Designing an antibody Fv against a Morganella morganii FimD/PapC C-terminal domain-containing protein

Target sequence: MCIHLNLMIFTKIIRGFISTRQEFYLHAVRQNGRPLPFGTEVTDGNNNSIGYVGQNSLLYIRSETRPEQINVRLTDTDSGYCRITLTPDPQSEPLPCAE

Starting Fv, heavy then light: VH: QVQLVQSGAEVKKPGSSVKVSCKASGGTFNSLLISWVRQAPGQGLEWMGWIFAFPRETNYAQKFQGRVIITADESSNTAYMELNSLKSEDTAVYYCAKRGLPSSGDSGYYSLSRTLIWGQGTMVTVSS VL: DIVLTQTPLSLPVSLGDQASISCRSSQSLLDSDGNTYLHWYLQKPGQSPKLLIYKVSNRYSGVPDRFSGSGSGTDFTLKISRVEAEDLGVYFCSQADEDDRYTFGAGTKLELK

Computed backbone of the complex, before any changes:
């Protein structure tokens, strides 16, 4: 039985074992065009940690499945995040993080 | 509770290298951003660099560029700092640190931005 | 590089005294996001630094209310209203830019007279 999906954009083969999960980079910015906060945690729509914001507002995403929504922590308050919506169709980067 | 546990003290000769390890253990902590800071005896704190364990992106202080190599091993949740061409002035306690509050049973996905939670330190003595 | 200058470097006290420690930066620490990322750490003898105050005035979890921080721009102060034996050690201020590149003050040693 496959483990629950750690989705990667590419398939990883380890000694006769195949696992897949989503692993990708995403360039996104705040609505005002400024970079997202370096090092802040990125979560999916179910509040699972799926990555972090790297340098130059480049998000490092590692998730079991392709997320439809990505939340980026901006402040310490419960509503202190912005949201990125991923669509099945190609999207032009940088994506806006809606507040 | 997430803890950073570092390797033991080392005594080195000038011109050699040292590699200090920093293992993240305990709790639900999984920090991919590890900073390294050193403190010479009786002196202040000096930031050396950091690493994101995935995708192994690094950033080094200019003073250490070319002499320091920071690496990470995701399978063991361990970061490493290697300092080459050691000199007596490299005698110091070397700390690893993580950014912000560790992931815990708390509800927050907030971080204490640009704060450090420190490991116990590793004394490196460079003497002839 | 942003330089943080702490004064005094050594602060002899008696238990129960009020103590005040200054940290001054070479340029404003007001970030474009409106926050000021000036933090204070206490390093007790033989220990690693521990976070005490974050973002100028916020006490970290478990820090007694006798500790308070204040300031803005380039001038910051840490105060201890009644020094206890467990407060002895070296206090550091720190700042970092948006890419987690840190600088630290030289430290202030709080010690018994």
């Amino acid at each position: 039985m496959c483990i629950h999906l750690n989705l990667m954009i590419f398939t990883k083969i380890i000694r006769g074992f195949i696992s897949t999960r989503q692993e990708f980079y995403l360039h996104a910015v705040r609505q005002n065009g400024r970079p997202l906060p370096f090092g802040t945690e990125v979560t999916d729509g179910n509040n699972n940690s799926i990555g972090y914001v790297g340098q130059n507002s480049l998000l490092y995403i590692r998730s079991e499945t392709r997320p439809e929504q990505i939340n980026v922590r901006l402040t310490d308050t419960d509503s202190g995040y912005c949201r990125i919506t991923l669509t099945p169709d190609p999207q032009s980067e940088p994506l806006p993080c809606a507040e | 509770q997430v803890q950073l546990v570092q390797s033991g003290a080392e005594v080195k000769k000038p011109g050699s290298s040292v590699k200090v390890s920093c293992k993240a253990s305990g709790g639900t902590f999984n920090s991919l951003l590890i900073s390294w800071v050193r403190q010479a005896p009786g002196q202040g704190l000096e930031w050396m660099g950091w690493i994101f364990a995935f995708p192994r992106e690094t950033n080094y202080a200019q003073k250490f560029q070319g002499r320091v190599i920071i690496t990470a091993d995701e399978s063991s949740n361990t970061a490493y700092m290697e300092l080459n061409s050691l000199k007596s002035e490299d005698t110091a306690v070397y700390y690893c640190a993580k950014r912000g509050l560790p992931s815990s049973g708390d509800s927050g996905y907030y971080s204490l931005s640009r704060t450090l939670i420190w490991g116990q330190g590793t004394m490196v003595t460079v003497s002839s | 590089d942003i330089v943080l200058t702490q004064t005094p470097l050594s602060l002899p006290v008696s238990l129960g005294d009020q103590a005040s420690i200054s940290c001054r930066s070479s340029q404003s620490l007001l970030d474009s996001d409106g926050n000021t990322y000036l933090h204070w750490y206490l390093q007790k003898p033989g220990q690693s630094p521990k976070l005490l105050i974050y973002k100028v005035s916020n006490r970290y979890s478990g820090v007694p209310d006798r500790f308070s921080g204040s300031g803005s721009g380039t001038d910051f102060t840490l105060k201890i209203s009644r020094v206890e034996a467990e407060d002895l050690g070296v206090y550091f201020c720190s700042q970092a830019d948006e890419d987690d590149r840190y600088t630290f003050g030289a430290g202030t040693k709080l010690e018994l007279k």

The site combines strand and loop residues. Heavy L33, W50 and F52 and light D100 surround target F38, while CDR-H2 also covers target Y52, Q55 and Y60. Heavy R99 hydrogen-bonds to the backbone of target F38 and G39, and heavy E74 forms a salt bridge with target R62. Numbering is sequential along each chain. All structures and binding effects here are computed, not measured.

1. Heavy G108->Y / light Y102->R improves predicted binding over the start and becomes the current lead. Neither original residue has a steady contact, and afterwards only heavy Y108 grazes target D76. Heavy Y110 gains packing on target T40, while heavy R99 loses its bond to the target F38 backbone. These shifts do not tell us which edit helps.

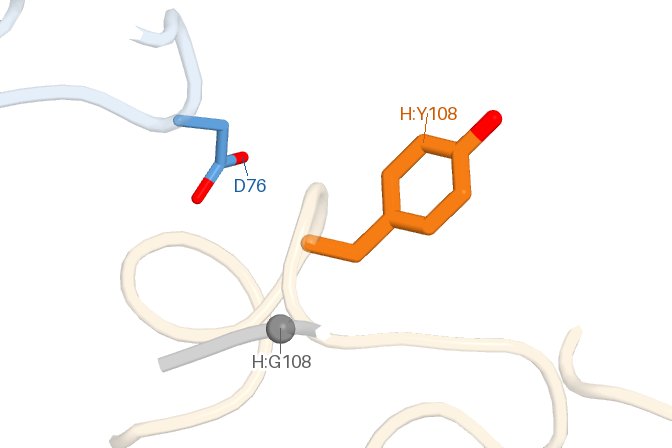
Heavy G108->Y near target D76, with the old binder overlaid on the new pose, the old residue gray, the new one orange and the target blue. In every panel, a dashed line is a polar contact in that particular model; only those that persist from model to model count as bonds in the text.

2. Heavy S103->Y / heavy G105->K scores below the current lead. Both CDR-H3 positions start without steady contacts; the tyrosine now rests on target D76, while the lysine finds no partner. The pose moves, costing heavy E57 its packing on target Q55 and heavy R99 its bond to the target G39 backbone, which may outweigh the additions.

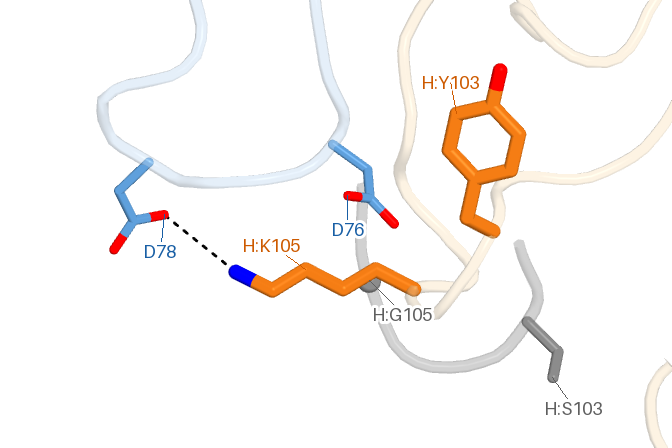
Heavy S103->Y / heavy G105->K with target D76 and D78, the old binder overlaid on the new pose.

3. With heavy E57->T / heavy Y109->Q, predicted binding is reduced. Heavy E57 hydrogen-bonds to target Y60 and the target Q55 backbone, whereas the shorter threonine only brushes Y60. Heavy 109 trades a backbone hydrogen bond to target D76 for simple packing, and the pose shifts. Either loss could matter.

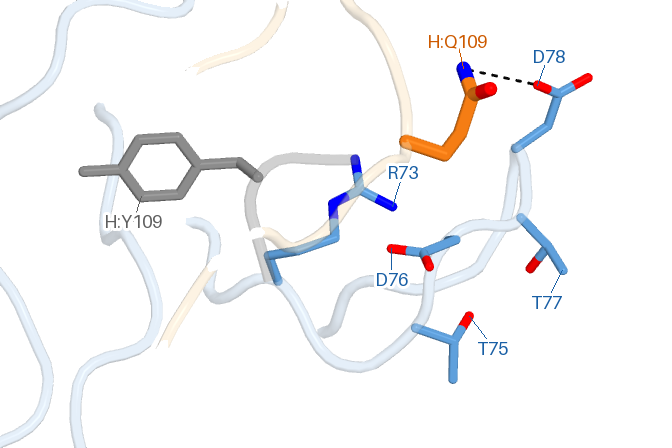
Heavy Y109->Q near target R73, T75 and D76, the old binder overlaid on the new pose.

4. Heavy Y108->M / light S32->I leaves predicted binding essentially unchanged, and the lead stays. Old and new side chains alike only skim the target, heavy 108 at D76 and light 32 at R34, so the hydrophobic replacements probably have little to bury.

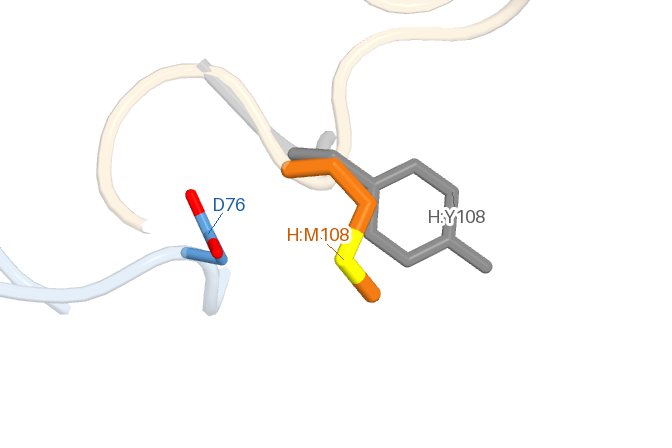
Heavy Y108->M beside target D76.

5. Heavy G105->K alone scores below the current lead. Neither residue makes a steady contact, so the interface offers no explanation. Glycine may permit a CDR-H3 conformation that suits this version of the loop.

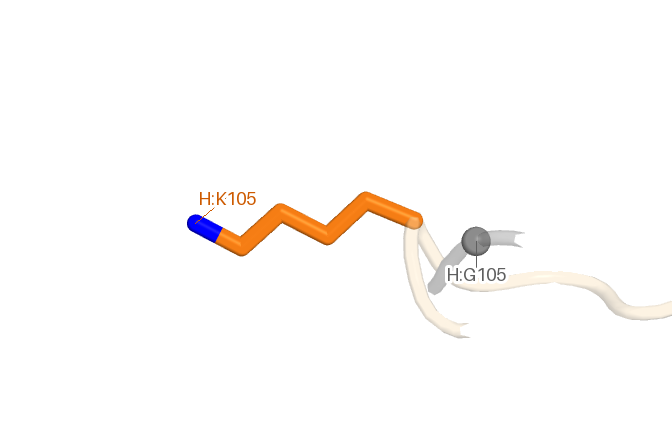
Heavy G105->K, with no target residue near enough to draw.

6. Heavy F54->V / light D99->F scores level with the current lead and is not kept. Heavy F54 lies across target E23, Y60 and R62, with a backbone hydrogen bond to target Y52; valine retains only the Y60 packing. Light 99 goes from glancing contact to packing on target F38 and Q55, so gain and loss may cancel.

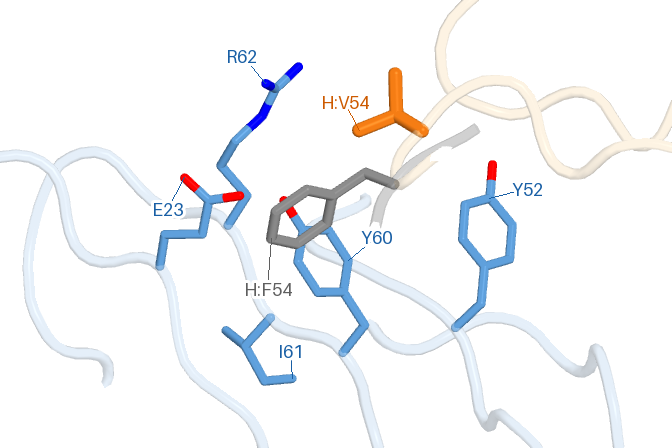
Heavy F54->V among target E23, Y52, Y60 and R62.

7. Heavy E57->L sharply reduces predicted binding. Leucine still packs on target Y60 but cannot accept the hydrogen bonds from Y60 and the target Q55 backbone. Light D99 picks up a bond to Q55, evidently without compensating. Together with design 3, this suggests that heavy 57 needs both reach and a polar tip.

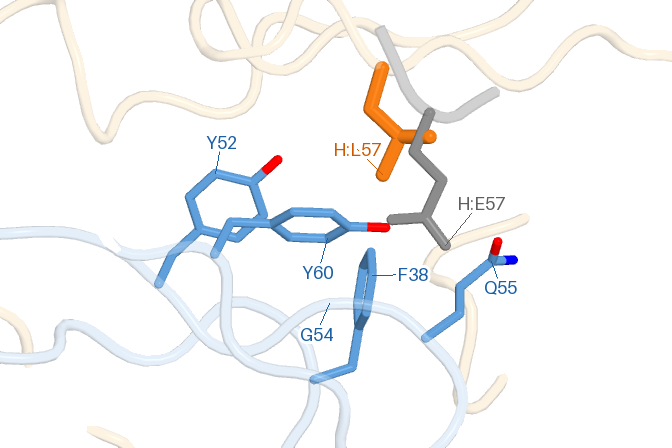
Heavy E57->L near target G54, Q55 and Y60.

8. Heavy S107->W scores below the current lead. Serine lightly touches target D76, while tryptophan finds no stable contact. The pose shifts, bringing heavy L112 onto target R73 and L74 but, as in design 2, breaking the heavy E57 packing on target Q55 and the heavy R99 bond to target G39. The bulk seems to displace the binder.

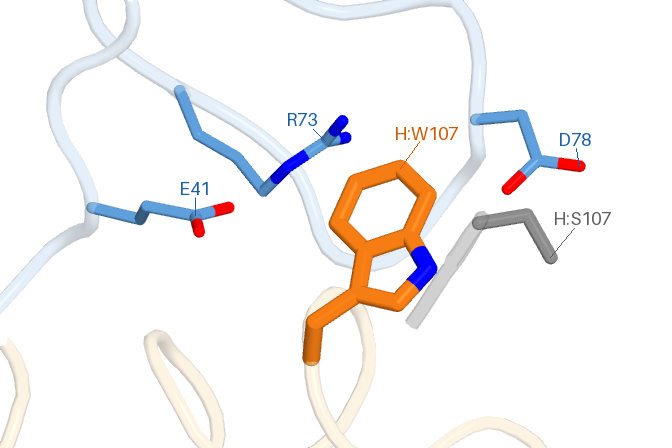
Heavy S107->W with target E41, R73 and D78, the old binder overlaid on the new pose.

9. For heavy W50->V / heavy F54->L, predicted binding is greatly reduced, and no reliable pose emerges. Two CDR-H2 aromatics go at once: W50, which covers target F38 and Q55, and F54, which covers target E23, Y60 and R62. Design 6 tolerates a smaller heavy 54, so I suspect W50, although that design has a possibly compensating edit.

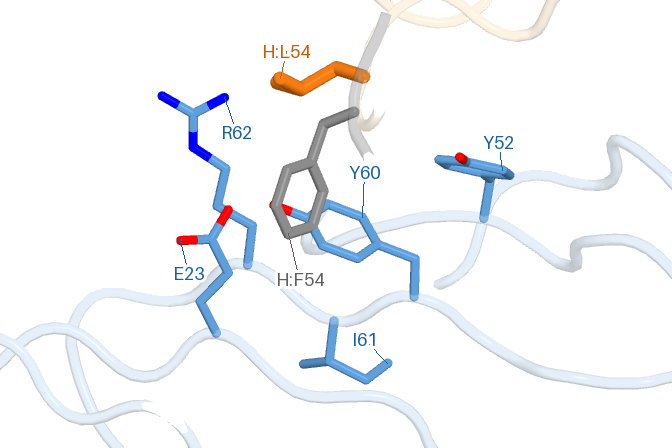
Heavy F54->L with target E23, Y60 and R62.

10. Heavy F52->W / heavy R99->E scores far below the current lead, and the complex cannot be modelled with confidence. Heavy F52 sits against target F38, G39 and Y52, where an indole may be too large. Glutamate cannot donate the hydrogen bond that arginine gives the target G39 backbone. The two effects cannot be separated.

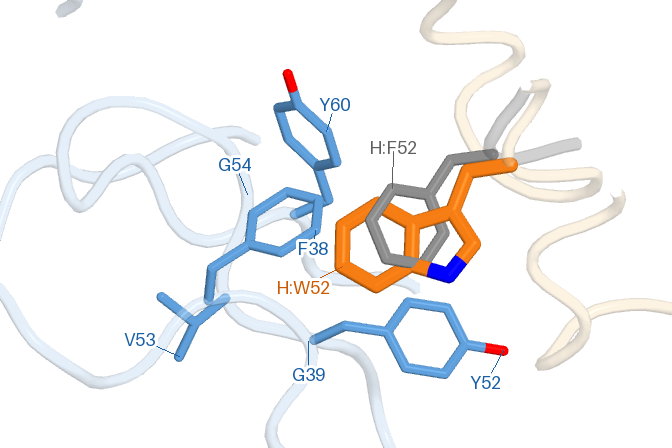
Heavy F52->W near target F38, G39 and Y52.

11. Heavy F29->S improves predicted binding and becomes the current lead. The CDR-H1 phenylalanine has no steady contact, and serine merely grazes target Y52, so the benefit is probably indirect. In the shifted pose, heavy F54 packs on target G51 and Y52 and heavy R56 hydrogen-bonds to target Y60, while contacts with target Y25 and T40 are lost. Removing the ring may let the neighboring loops resettle.

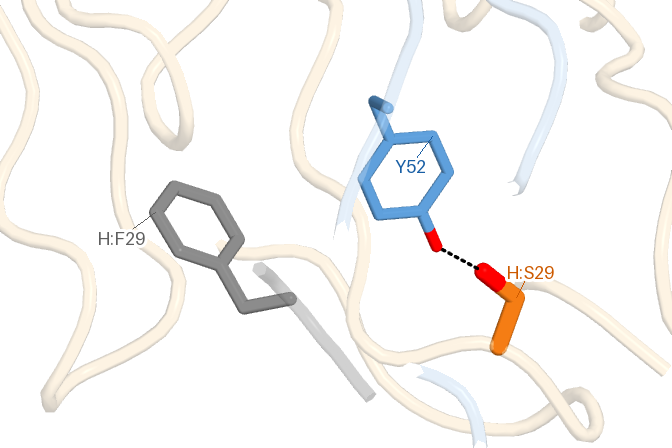
Heavy F29->S beside target Y52, the old binder overlaid on the new pose.

12. Heavy G100->P / heavy G105->K scores above the current lead and replaces it. Neither position has a steady contact before or after. Heavy N30 gains hydrogen bonds to target S49 and Y52, and heavy E57 takes over the bond to target Y60 from heavy R56. Proline may stiffen CDR-H3 usefully. The lysine is unfavorable alone in design 5, so its effect either depends on context or is outweighed here.

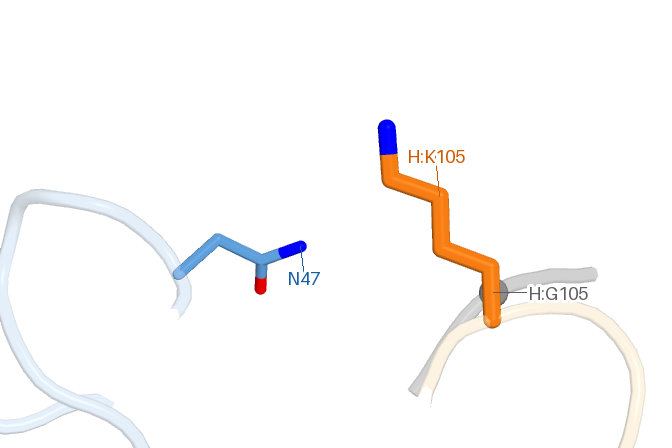
Heavy G105->K near target N47.

13. Heavy F52->Y / heavy P102->I reduces predicted binding substantially. Tyrosine keeps target F38 and Y52 but loses G39, perhaps because its hydroxyl fits poorly. Isoleucine gives up the proline's packing on target T40 and E41. The pose moves and both heavy N30 hydrogen bonds disappear; either edit could be responsible.

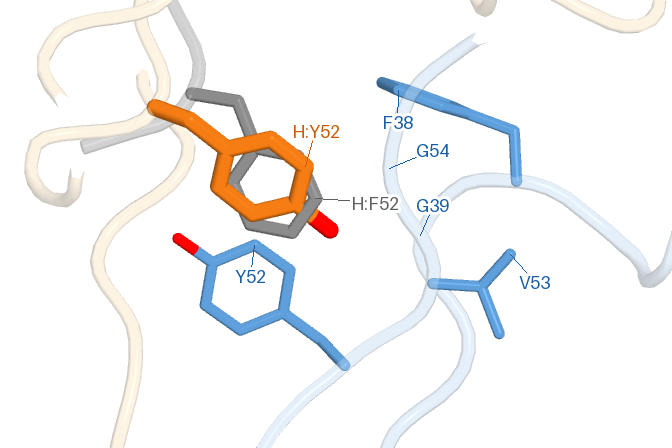
Heavy F52->Y near target F38, G39 and Y52.

14. Predicted binding is about the same with light E98->R, so the lead stands. Glutamate just reaches target F38, and arginine skims target P35 and F38. Tolerance of a charge reversal suggests a peripheral position.

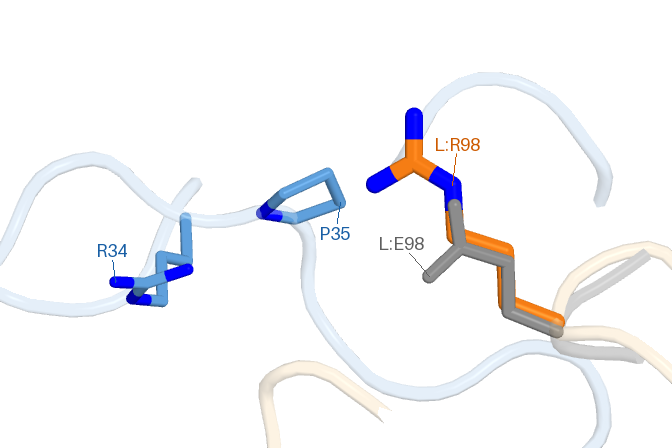
Light E98->R near target R34 and P35.

15. Heavy P55->V / heavy Y108->G scores on a par with the current lead and is not kept. Valine retains target Y60 and adds G54. Heavy Y108 by now hydrogen-bonds to target E41 and packs on R73 and D76, nearly all of which glycine surrenders; the heavy N30 bonds also go. Valine may compensate, but the contacts hardly explain the tie.

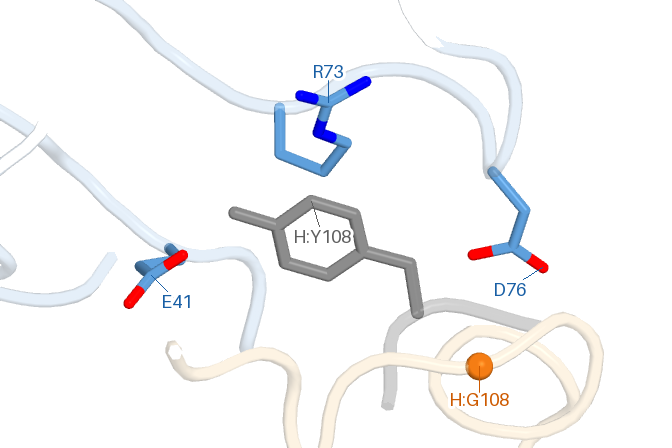
Heavy Y108->G with target E41, R73 and D76.

16. Heavy F52->L / light E98->S scores far below the current lead. Leucine packs on target Y52 and Y60 but abandons F38 and G39, and the pose shifts, taking heavy F54 off target G51. Light 98 still only brushes target F38. Given its tolerance in design 14, the lost ring is the likelier cause.

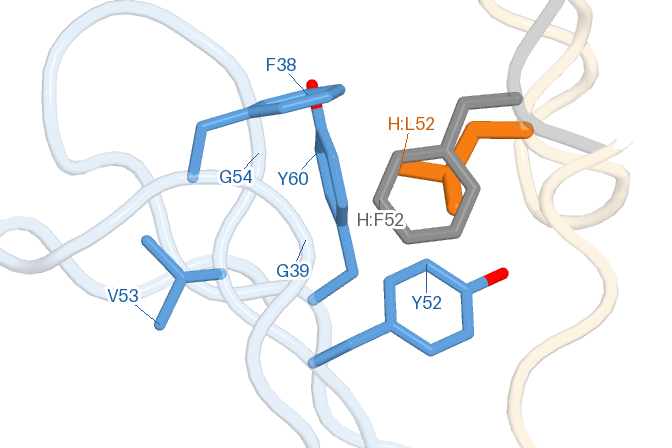
Heavy F52->L among target F38, G39, Y52 and Y60.

The best overall is design 12, carrying heavy F29->S / heavy G100->P / heavy G105->K / heavy G108->Y / light Y102->R. It scores far above the start, with a confidently predicted interface.

Final sequence: VH: QVQLVQSGAEVKKPGSSVKVSCKASGGTSNSLLISWVRQAPGQGLEWMGWIFAFPRETNYAQKFQGRVIITADESSNTAYMELNSLKSEDTAVYYCAKRPLPSSKDSYYYSLSRTLIWGQGTMVTVSS VL: DIVLTQTPLSLPVSLGDQASISCRSSQSLLDSDGNTYLHWYLQKPGQSPKLLIYKVSNRYSGVPDRFSGSGSGTDFTLKISRVEAEDLGVYFCSQADEDDRRTFGAGTKLELK

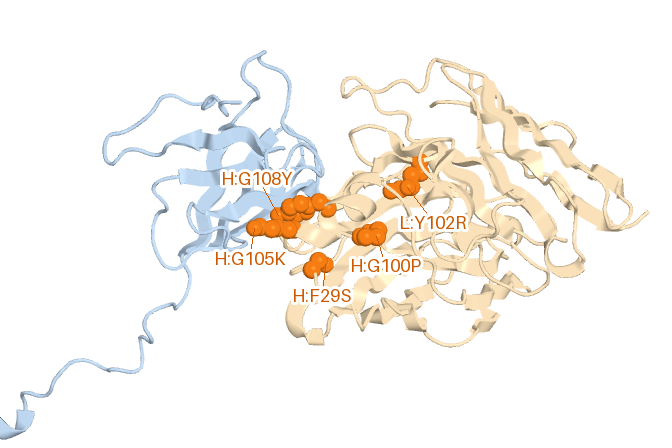
The final complex, with the target pale blue, the binder pale orange and side chains that differ from the start as orange spheres.

The predictions favor a binder anchored by CDR-H2 on target F38, G39, Y52, Q55 and Y60. Keep tryptophan at heavy 50 and phenylalanine at heavy 52; every design replacing either fares much worse, though always alongside a second edit. The clearest requirement is a long hydrogen-bond acceptor, glutamate, at heavy 57, facing target Y60 and the Q55 backbone.

Around this core, the modelled complex pairs heavy E74 with target R62 and heavy R56 with target E23, and rests heavy P102 on target T40 and E41. The predictions also favor a small serine at heavy 29 and, less certainly, proline at heavy 100. Heavy 108, light 32 and light 98 appear permissive. Avoid a hydrophobic or short side chain at heavy 57, and bulky aromatics at heavy 103 or 107, which accompany shifted poses and weaker predicted binding.